Scientist: The target is COX assembly mitochondrial protein, from Protostomia: MTESANTSKYADTTKGPLGLGDPNDTSLRKVELNVKIPQKMRDKARTEKCVELVKAFEECVRNNKFLFFMNCRAENKLMQECQGKWWNDEEFRKECTKEYLEERAEYRRTGITVIPNKLHR

The starting design is a 64-residue minibinder: QPPSVGDLMFLIGETANNIQIIIRMIKGGEDDSPEAHETLREKIRRFIDLVRQLEEALEAILAQ

The predicted pose of the binder on its target:
């Protein structure tokens, strides 16, 4: 097995107990900052912060079949306004970042992915 | 519970946006790591699966 010189540019994955990265490293790659953490924020807003508005929209869609795009606009707007509020909430972003880092650290220690990754379906 | 048509359309839009963001990061050199490429593949697989589910849901509506 040869260690390529280019792995040093991207791969601190030679560190940590399982070679999956240093569990104590708190640095974040751009894909984590711009994709993974934002997805965690959207999933948590949907399932924990805006639950009733999401349920109202989902029920409206279920009851209106192909007419939902006309008949559920108010429910959609209320849901989107709630999700936008939490998207712009700095403390919520910090909370989600902390949780992401904790989950990543656990993965690096054990090799086991924590599932509420159902939220990232 | 199976997702509704509205849920599927929302998730498809979300996934498409993520794919676009990842492609821009890779092409722009901001993050061309193996992790970024694996994340892109995961989102593409997810997108394809969601589209398949949406097609099935829409065909069921049209059959009524």
């Amino acid at each position: 097995m040869t260690e390529s010189a280019n792995t040093s540019k991207y791969a601190d994955t030679t560190k940590g107990p399982l070679g999956l990265g240093d569990p104590n490293d708190t640095s974040l790659r751009k894909v984590e900052l711009n994709v993974k953490i934002p997805q965690k924020m959207r999933d948590k807003a949907r399932t924990e912060k805006c639950v009733e508005l999401v349920k109202a929209f989902e029920e409206c869609v279920r009851n209106n079949k192909f007419l939902f795009f006309m008949n559920c606009r108010a429910e959609n707007k209320l849901m989107q306004e709630c999700q936008g509020k939490w998207w712009n909430d700095e403390e919520f972003r910090k909370e989600c970042t902390k949780e992401y880092l904790e989950e990543r650290a656990e993965y690096r220690r054990t090799g086991i992915t924590v599932i509420p990754n159902k939220l990232h379906r | 519970q199976p997702p509704s048509v509205g849920d599927l359309m929302f998730l498809i839009g979300e996934t498409a946006n993520n794919i676009q963001i990842i492609i821009r990061m890779i092409k722009g050199g901001e993050d061309d790591s193996p992790e970024a490429h694996e994340t892109l593949r995961e989102k593409i697989r997810r997108f394809i699966d969601l589209v398949r589910q949406l097609e099935e849901a829409l065909e069921a509506i049209l059959a009524q």

Where does it sit on the target?

Colleague: Its two helices lie along a mostly helical site. The target offers Val31 and Val35 at one end, Arg42 and Arg46 in the middle, and Phe66 and Phe68 at the other end. All the structures and binding effects here are computed predictions rather than measurements.

Scientist: Binder Glu35, in the second helix, touches target Val31 and forms a salt bridge with Lys36, close to the negative Glu32. Quick sanity check on Glu35 to Leu: predicted gain, loss, or wash?

Colleague: A gain, so this mutant becomes the current lead. Leucine rests against target Val31 and Glu32, and binder Asp31 now reaches target Arg29. Easing repulsion and giving the valine a nonpolar neighbour probably outweigh the lost salt bridge.

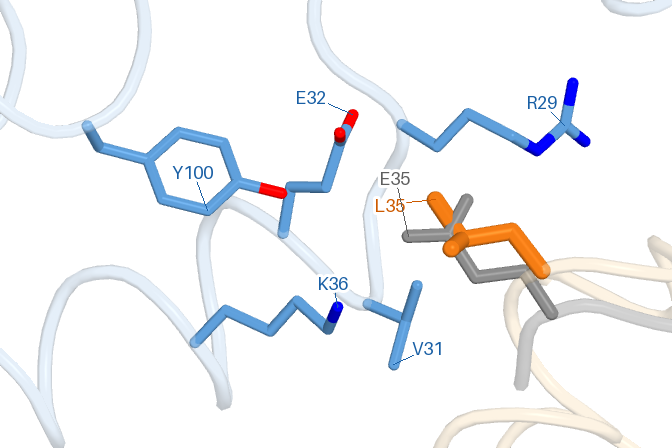
Glu35 to Leu, with the old side chain gray, the new one orange, and target residues including Val31, Glu32 and Lys36 blue. Each close-up shows one of several predicted models, with close polar atoms joined by dashes; some don't hold up in repeat predictions, and the text doesn't count them.

Scientist: In the first helix, binder Asp7 pairs with target Arg46 but lies against the like-charged Glu58. Does Asp7 to Lys sacrifice binding strength?

Colleague: Yes, predicted strength falls sharply, and the lead stays. The mutant has no reliable placement on the target, so repulsion between the lysine and target Arg46 is only a possible explanation.

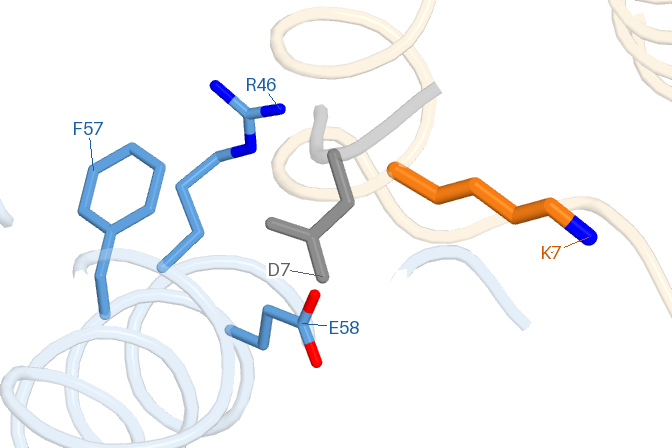
Asp7 to Lys, with target Arg46, Phe57 and Glu58.

Scientist: Binder Phe10, in the same helix, only grazes target Arg46. What's Phe10 to Met likely to do to binding?

Colleague: It is predicted to enhance it, and Met10 is carried forward. Methionine brushes target Arg46, Met79 and Gln80. A flexible chain may fit here better than a rigid ring, though these contacts are all light.

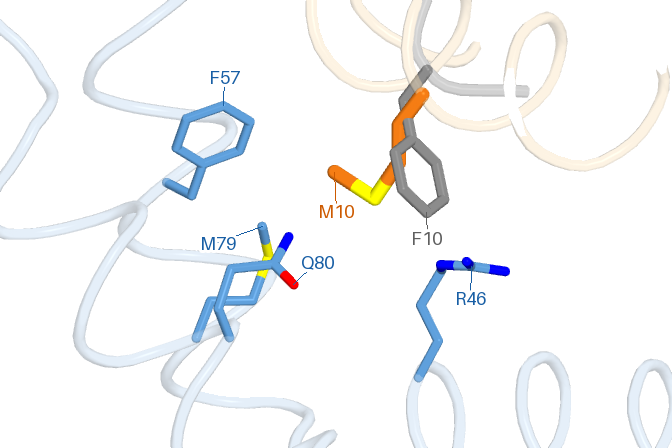
Phe10 to Met, with target Arg46, Phe57, Met79 and Gln80.

Scientist: Late in that helix, binder Met25 lies against target Lys30, Val31 and Asn34. Is Met25 to Leu tolerated without loss of affinity?

Colleague: No, the predicted loss is large, so Met25 stays. No dependable bound arrangement emerges. Leucine is also hydrophobic, so its shorter, branched shape may be the difficulty.

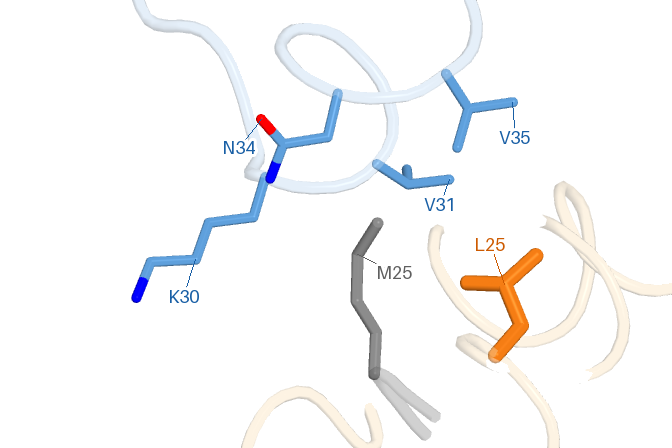
Met25 to Leu, laid onto the earlier design's pose, with target Lys30, Val31 and Asn34.

Scientist: At that same spot, is Met25 to Asp a predicted gain, loss, or wash?

Colleague: A loss, leaving the lead unchanged. Aspartate hydrogen-bonds to target Asn34 but gives up the packing on Lys30 and Val31. Contacts shift elsewhere too, with those to target Gln39, Val61 and Arg62 among the ones lost, so the cost may not be purely local.

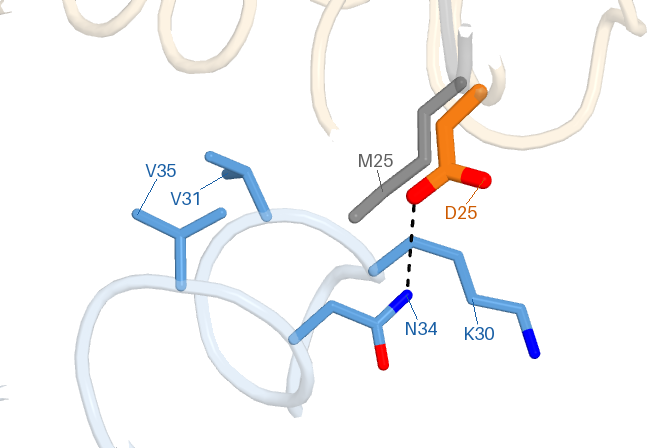
Met25 to Asp, with target Lys30, Val31 and Asn34.

Scientist: Binder Gly6, early in the first helix, just skims target Phe57, Val61 and Phe68. Does Gly6 to Glu sacrifice binding strength?

Colleague: Yes, modelled binding weakens, and Gly6 stays. Glutamate presses against target Val61 and Phe68, and placing a charge on that oily surface probably costs more than the added contact returns.

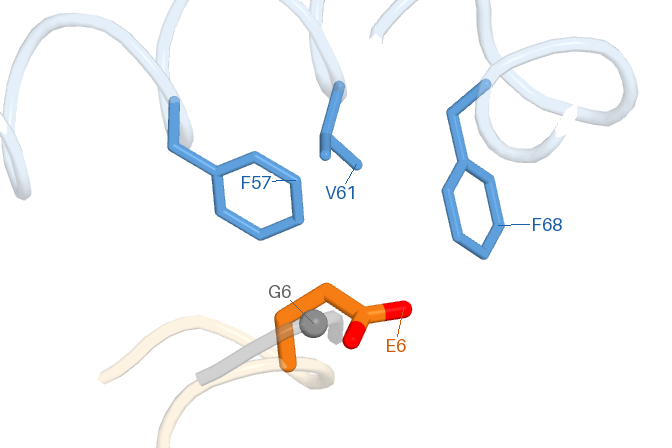
Gly6 to Glu, with target Phe57, Val61 and Phe68.

Scientist: The binder's terminal Gln1 brushes target Arg62, and its helical Val5 rests on target Phe68. What are Gln1 to Met and Val5 to Lys together likely to do?

Colleague: Greatly diminish predicted binding, so neither is kept. Met1 finds no lasting partner. Lys5 still touches target Phe68 and hydrogen-bonds to the backbone of Lys65, but binder Pro2 and Ser4 let go of target Arg62 and Val61. This end seems to loosen, though either substitution could be responsible.

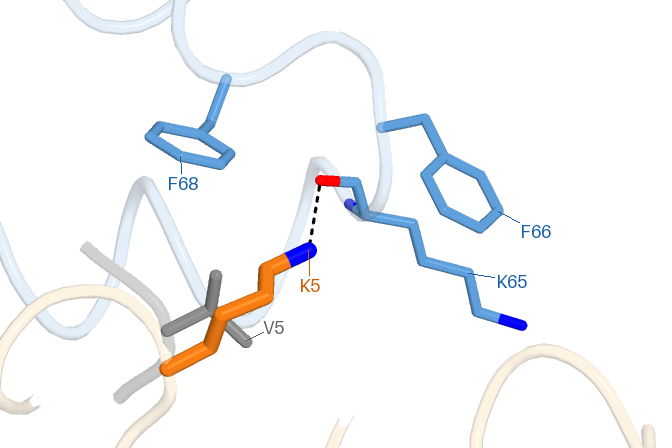
Val5 to Lys, with target Lys65, Phe66 and Phe68.

Scientist: Binder Ile22, in the first helix, sits against target Val35. Is Ile22 to Phe tolerated without loss of affinity?

Colleague: No, predicted affinity drops steeply, and Ile22 stays. The mutant cannot be placed with confidence. The ring may be too bulky where the helices meet.

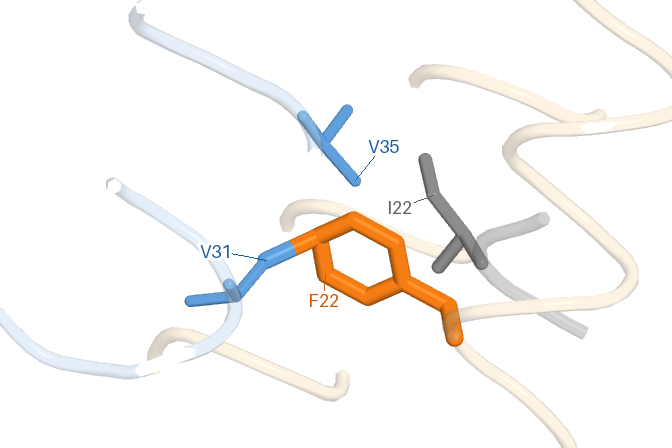
Ile22 to Phe, with target Val31 and Val35.

Scientist: Binder Leu11, also in that helix, has only a glancing contact with target Arg46. Quick check on Leu11 to Ile: gain, loss, or wash?

Colleague: A predicted loss, so it is dropped. Isoleucine grazes target Arg121 instead, and binder Pro2 loses its backbone hydrogen bond to target Arg62. The faint local contacts don't explain the result.

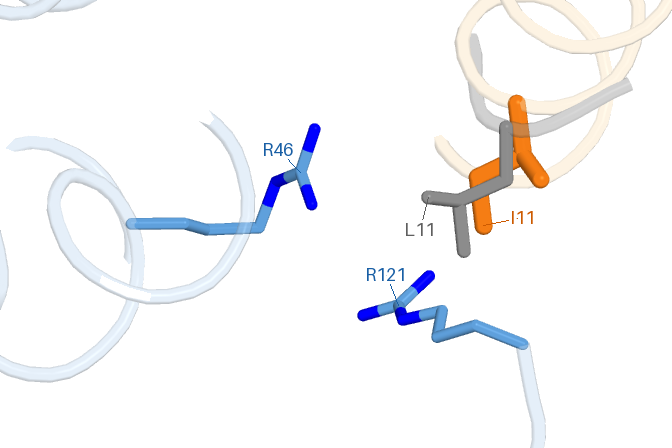
Leu11 to Ile, with target Arg46 and Arg121.

Scientist: At the binder's tail, Gln64 hydrogen-bonds to target Lys65. Does Gln64 to Ile sacrifice binding strength?

Colleague: Yes, a great deal in the predictions, and Gln64 stays. Isoleucine's side chain cannot make that bond, which may contribute, but there is no trustworthy pose to confirm it.

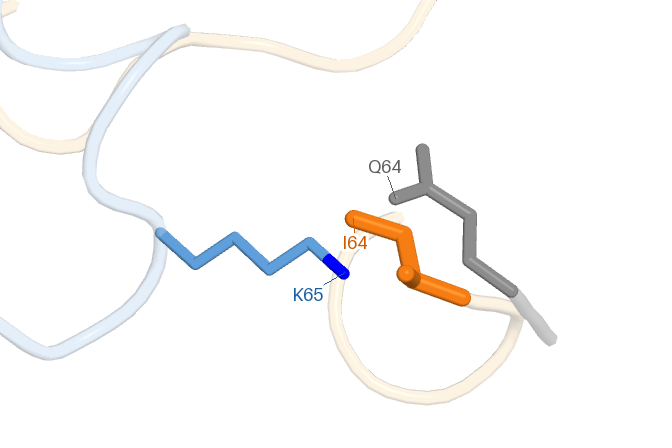
Gln64 to Ile, laid onto the earlier design's pose, with target Lys65.

Scientist: Binder Leu58, in the second helix, leans on target Phe66. What's Leu58 to Phe likely to do to binding?

Colleague: It is expected to diminish it severely, so the lead holds. The bound position is uncertain. Two aromatic rings can pack well, but there may be no room for another here.

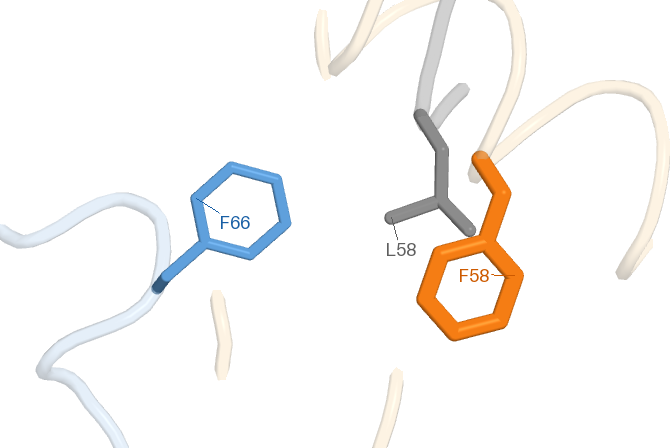
Leu58 to Phe, laid onto the earlier design's pose, with target Phe66.

Scientist: Binder Asn18, in the first helix, touches target Val35 and hydrogen-bonds to Gln39 and Arg42. Is Asn18 to Asp tolerated without loss of affinity?

Colleague: Yes, and predicted affinity even improves, making this the current lead. Aspartate keeps the contact with target Val35 and forms a salt bridge with Arg42. Target Gln39 now bonds to binder Lys43 instead of binder positions 14 and 18. The likely benefit is a complementary charge with almost no change in shape.

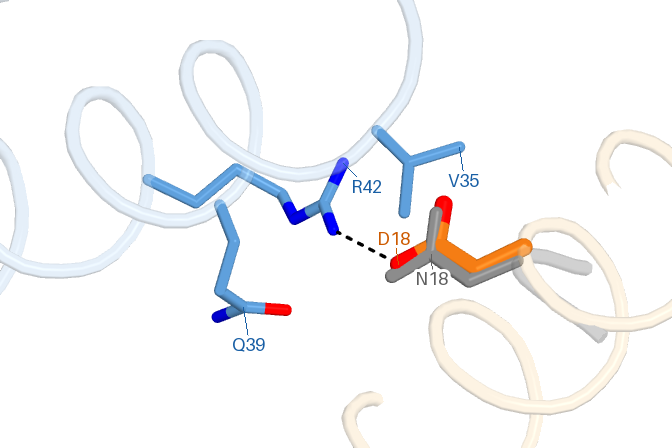
Asn18 to Asp, with target Val35, Gln39 and Arg42.

Scientist: In this lead, binder Met9 reaches from the first helix to target Phe69. Met9 to Val: gain, loss, or wash?

Colleague: A predicted wash, and Met9 stays. Valine makes no consistent contact with the target, which suggests that the methionine's contact contributes little.

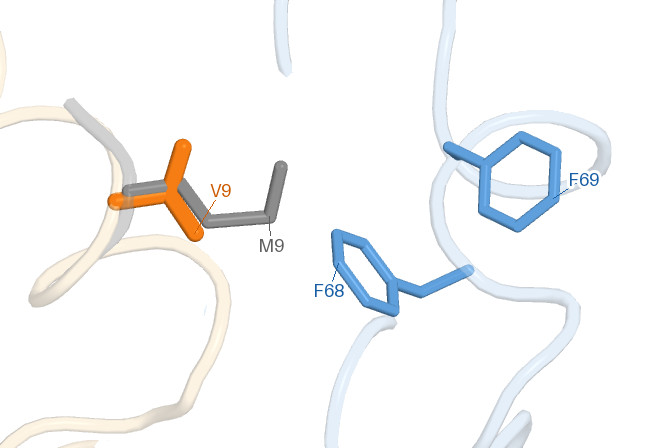
Met9 to Val, with target Phe68 and Phe69.

Scientist: Asp31, in the binder's connecting loop, nestles against target Arg29 and Val31. It forms a salt bridge with that arginine and hydrogen-bonds to the backbone of target Lys30 and Val31. Does Asp31 to Gln sacrifice binding strength?

Colleague: Yes, computed strength falls, so Asp31 stays. Glutamine keeps the backbone bonds but loses the salt bridge, and binder Ser33 also parts from target Arg29. The negative charge probably helps hold that arginine against the loop.

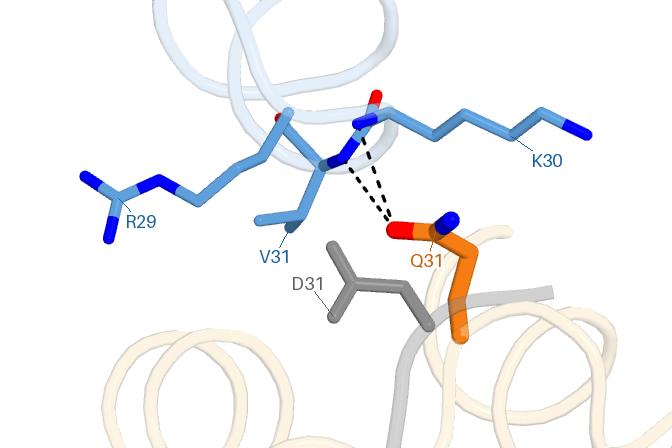
Asp31 to Gln, with target Arg29, Lys30 and Val31.

Scientist: Binder Gln1 now rests on target Arg62, while binder Asp18 meets target Val35 and Arg42. What are Gln1 to Tyr and Asp18 to Asn likely to do together?

Colleague: Sharply diminish predicted binding, and neither is kept. Tyr1 still touches target Arg62. Asn18 touches target Val35 and bonds to Gln39, but lacks the salt bridge to Arg42. That fits the earlier preference for aspartate, although tyrosine may share the blame.

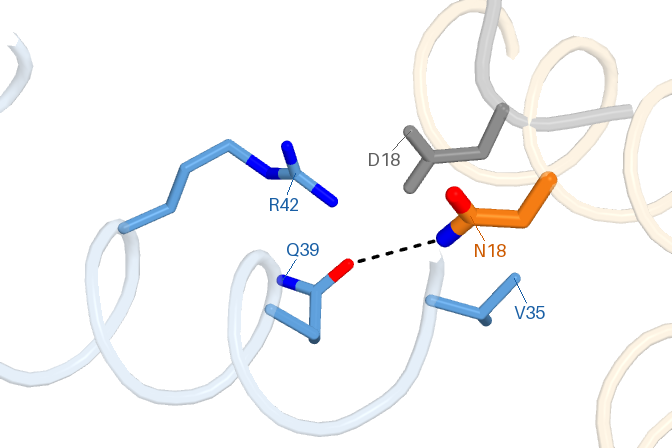
Asp18 to Asn, with target Val35, Gln39 and Arg42.

Scientist: Binder Ala36, early in the second helix, abuts target Val31. Is Ala36 to Met tolerated without loss of affinity?

Colleague: No, much predicted affinity is lost, and Ala36 stays. Methionine still touches target Val31, but binder Asp31 loses its salt bridge to target Arg29 and its bond to the Lys30 backbone. The larger side chain may push the loop out of position.

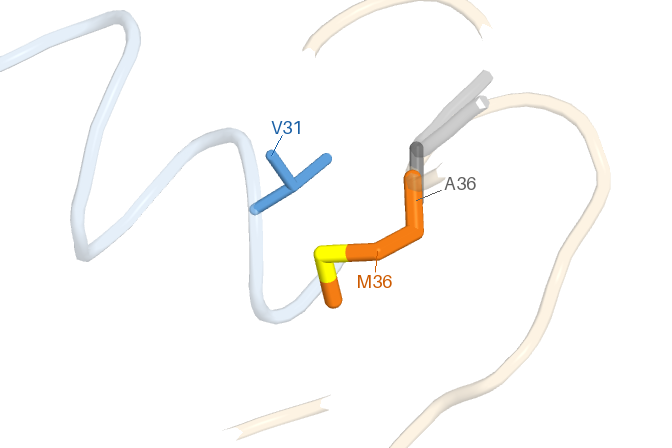
Ala36 to Met, with target Val31.

Scientist: Binder Asp7 still pairs with target Arg46 beside Glu58, and binder Leu58 now only skims target Phe66. Quick sanity check on Asp7 to Leu with Leu58 to Ile: gain, loss, or wash?

Colleague: A large predicted gain, and both enter the current lead. Leu7 lies against target Glu58 without charge repulsion, giving up the salt bridge, while Ile58 settles onto target Phe66. Binder Met10 and Ile61 also pack against target Met79 and Lys65, respectively. Less repulsion and a closer fit could both help, but neither substitution is tested alone.

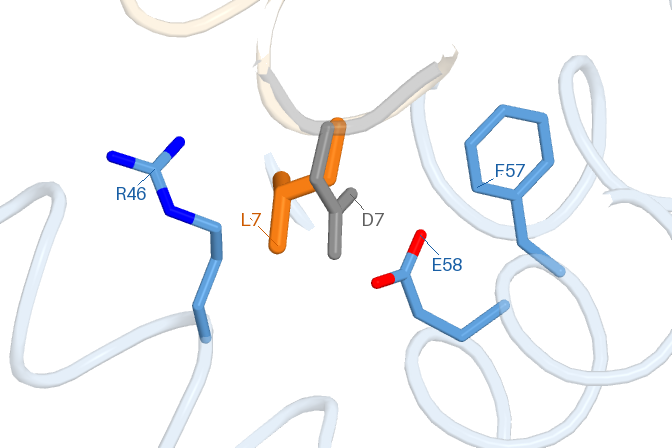
Asp7 to Leu, with target Arg46, Phe57 and Glu58.

Scientist: Binder Met25 now touches target Lys30 and Val31. Does Met25 to Asp sacrifice binding strength in this background?

Colleague: No, predicted strength is about preserved, though the lead keeps Met25. Aspartate again trades the packing for a hydrogen bond to target Asn34. The same substitution is a loss in the earlier lead, so perhaps firmer contacts elsewhere now compensate.

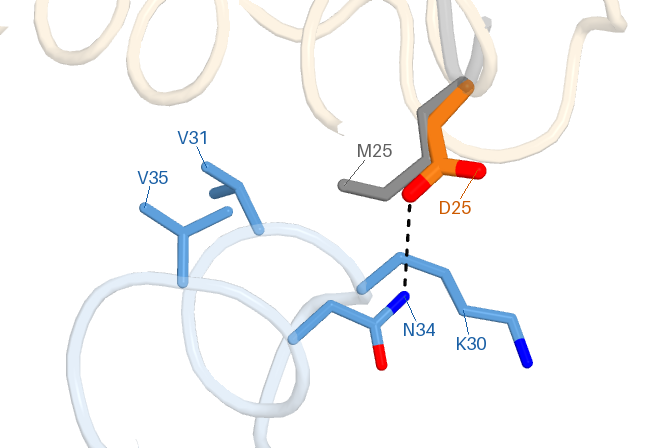
Met25 to Asp, with target Lys30, Val31, Asn34 and Val35.

Scientist: Which design ranks best overall?

Colleague: The one combining Asp7 to Leu, Phe10 to Met, Asn18 to Asp, Glu35 to Leu and Leu58 to Ile. It ranks far above the start, with a confidently predicted interface: QPPSVGLLMMLIGETANDIQIIIRMIKGGEDDSPLAHETLREKIRRFIDLVRQLEEAIEAILAQ

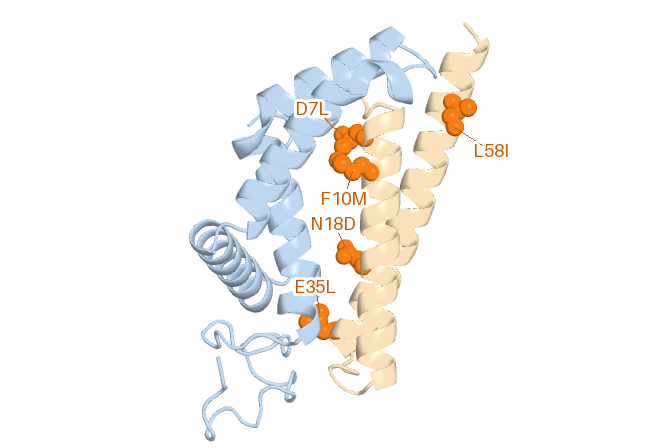
The final complex, with the target pale blue, the binder pale orange, and side chains that differ from the start as orange spheres.

Scientist: So what does this target want from a binder?

Colleague: The predictions favor acidic side chains facing its arginines: binder Asp18 at target Arg42, and binder Asp31 at target Arg29. Binder Glu14 also bridges to target Arg42 and Arg46, though no mutant tests it. Where a binder acid would sit beside a target glutamate, they favor leucine even at the price of a salt bridge, as at position 35 and, in combination with Ile58, position 7.

They also favor nonpolar side chains of the proper size. That means binder Ile22 on target Val35, a small Ala36 on target Val31, a flexible Met10 near target Met79, and Ile58 on target Phe66. Binder position 9 accepts valine, while position 25 takes methionine, or aspartate in the later background, but not leucine.

On the binder, they argue against aromatic rings at 22 and 58, extra bulk at 36, glutamate at 6 and lysine at 7, and for keeping Leu11 and the polar Gln64 over isoleucine.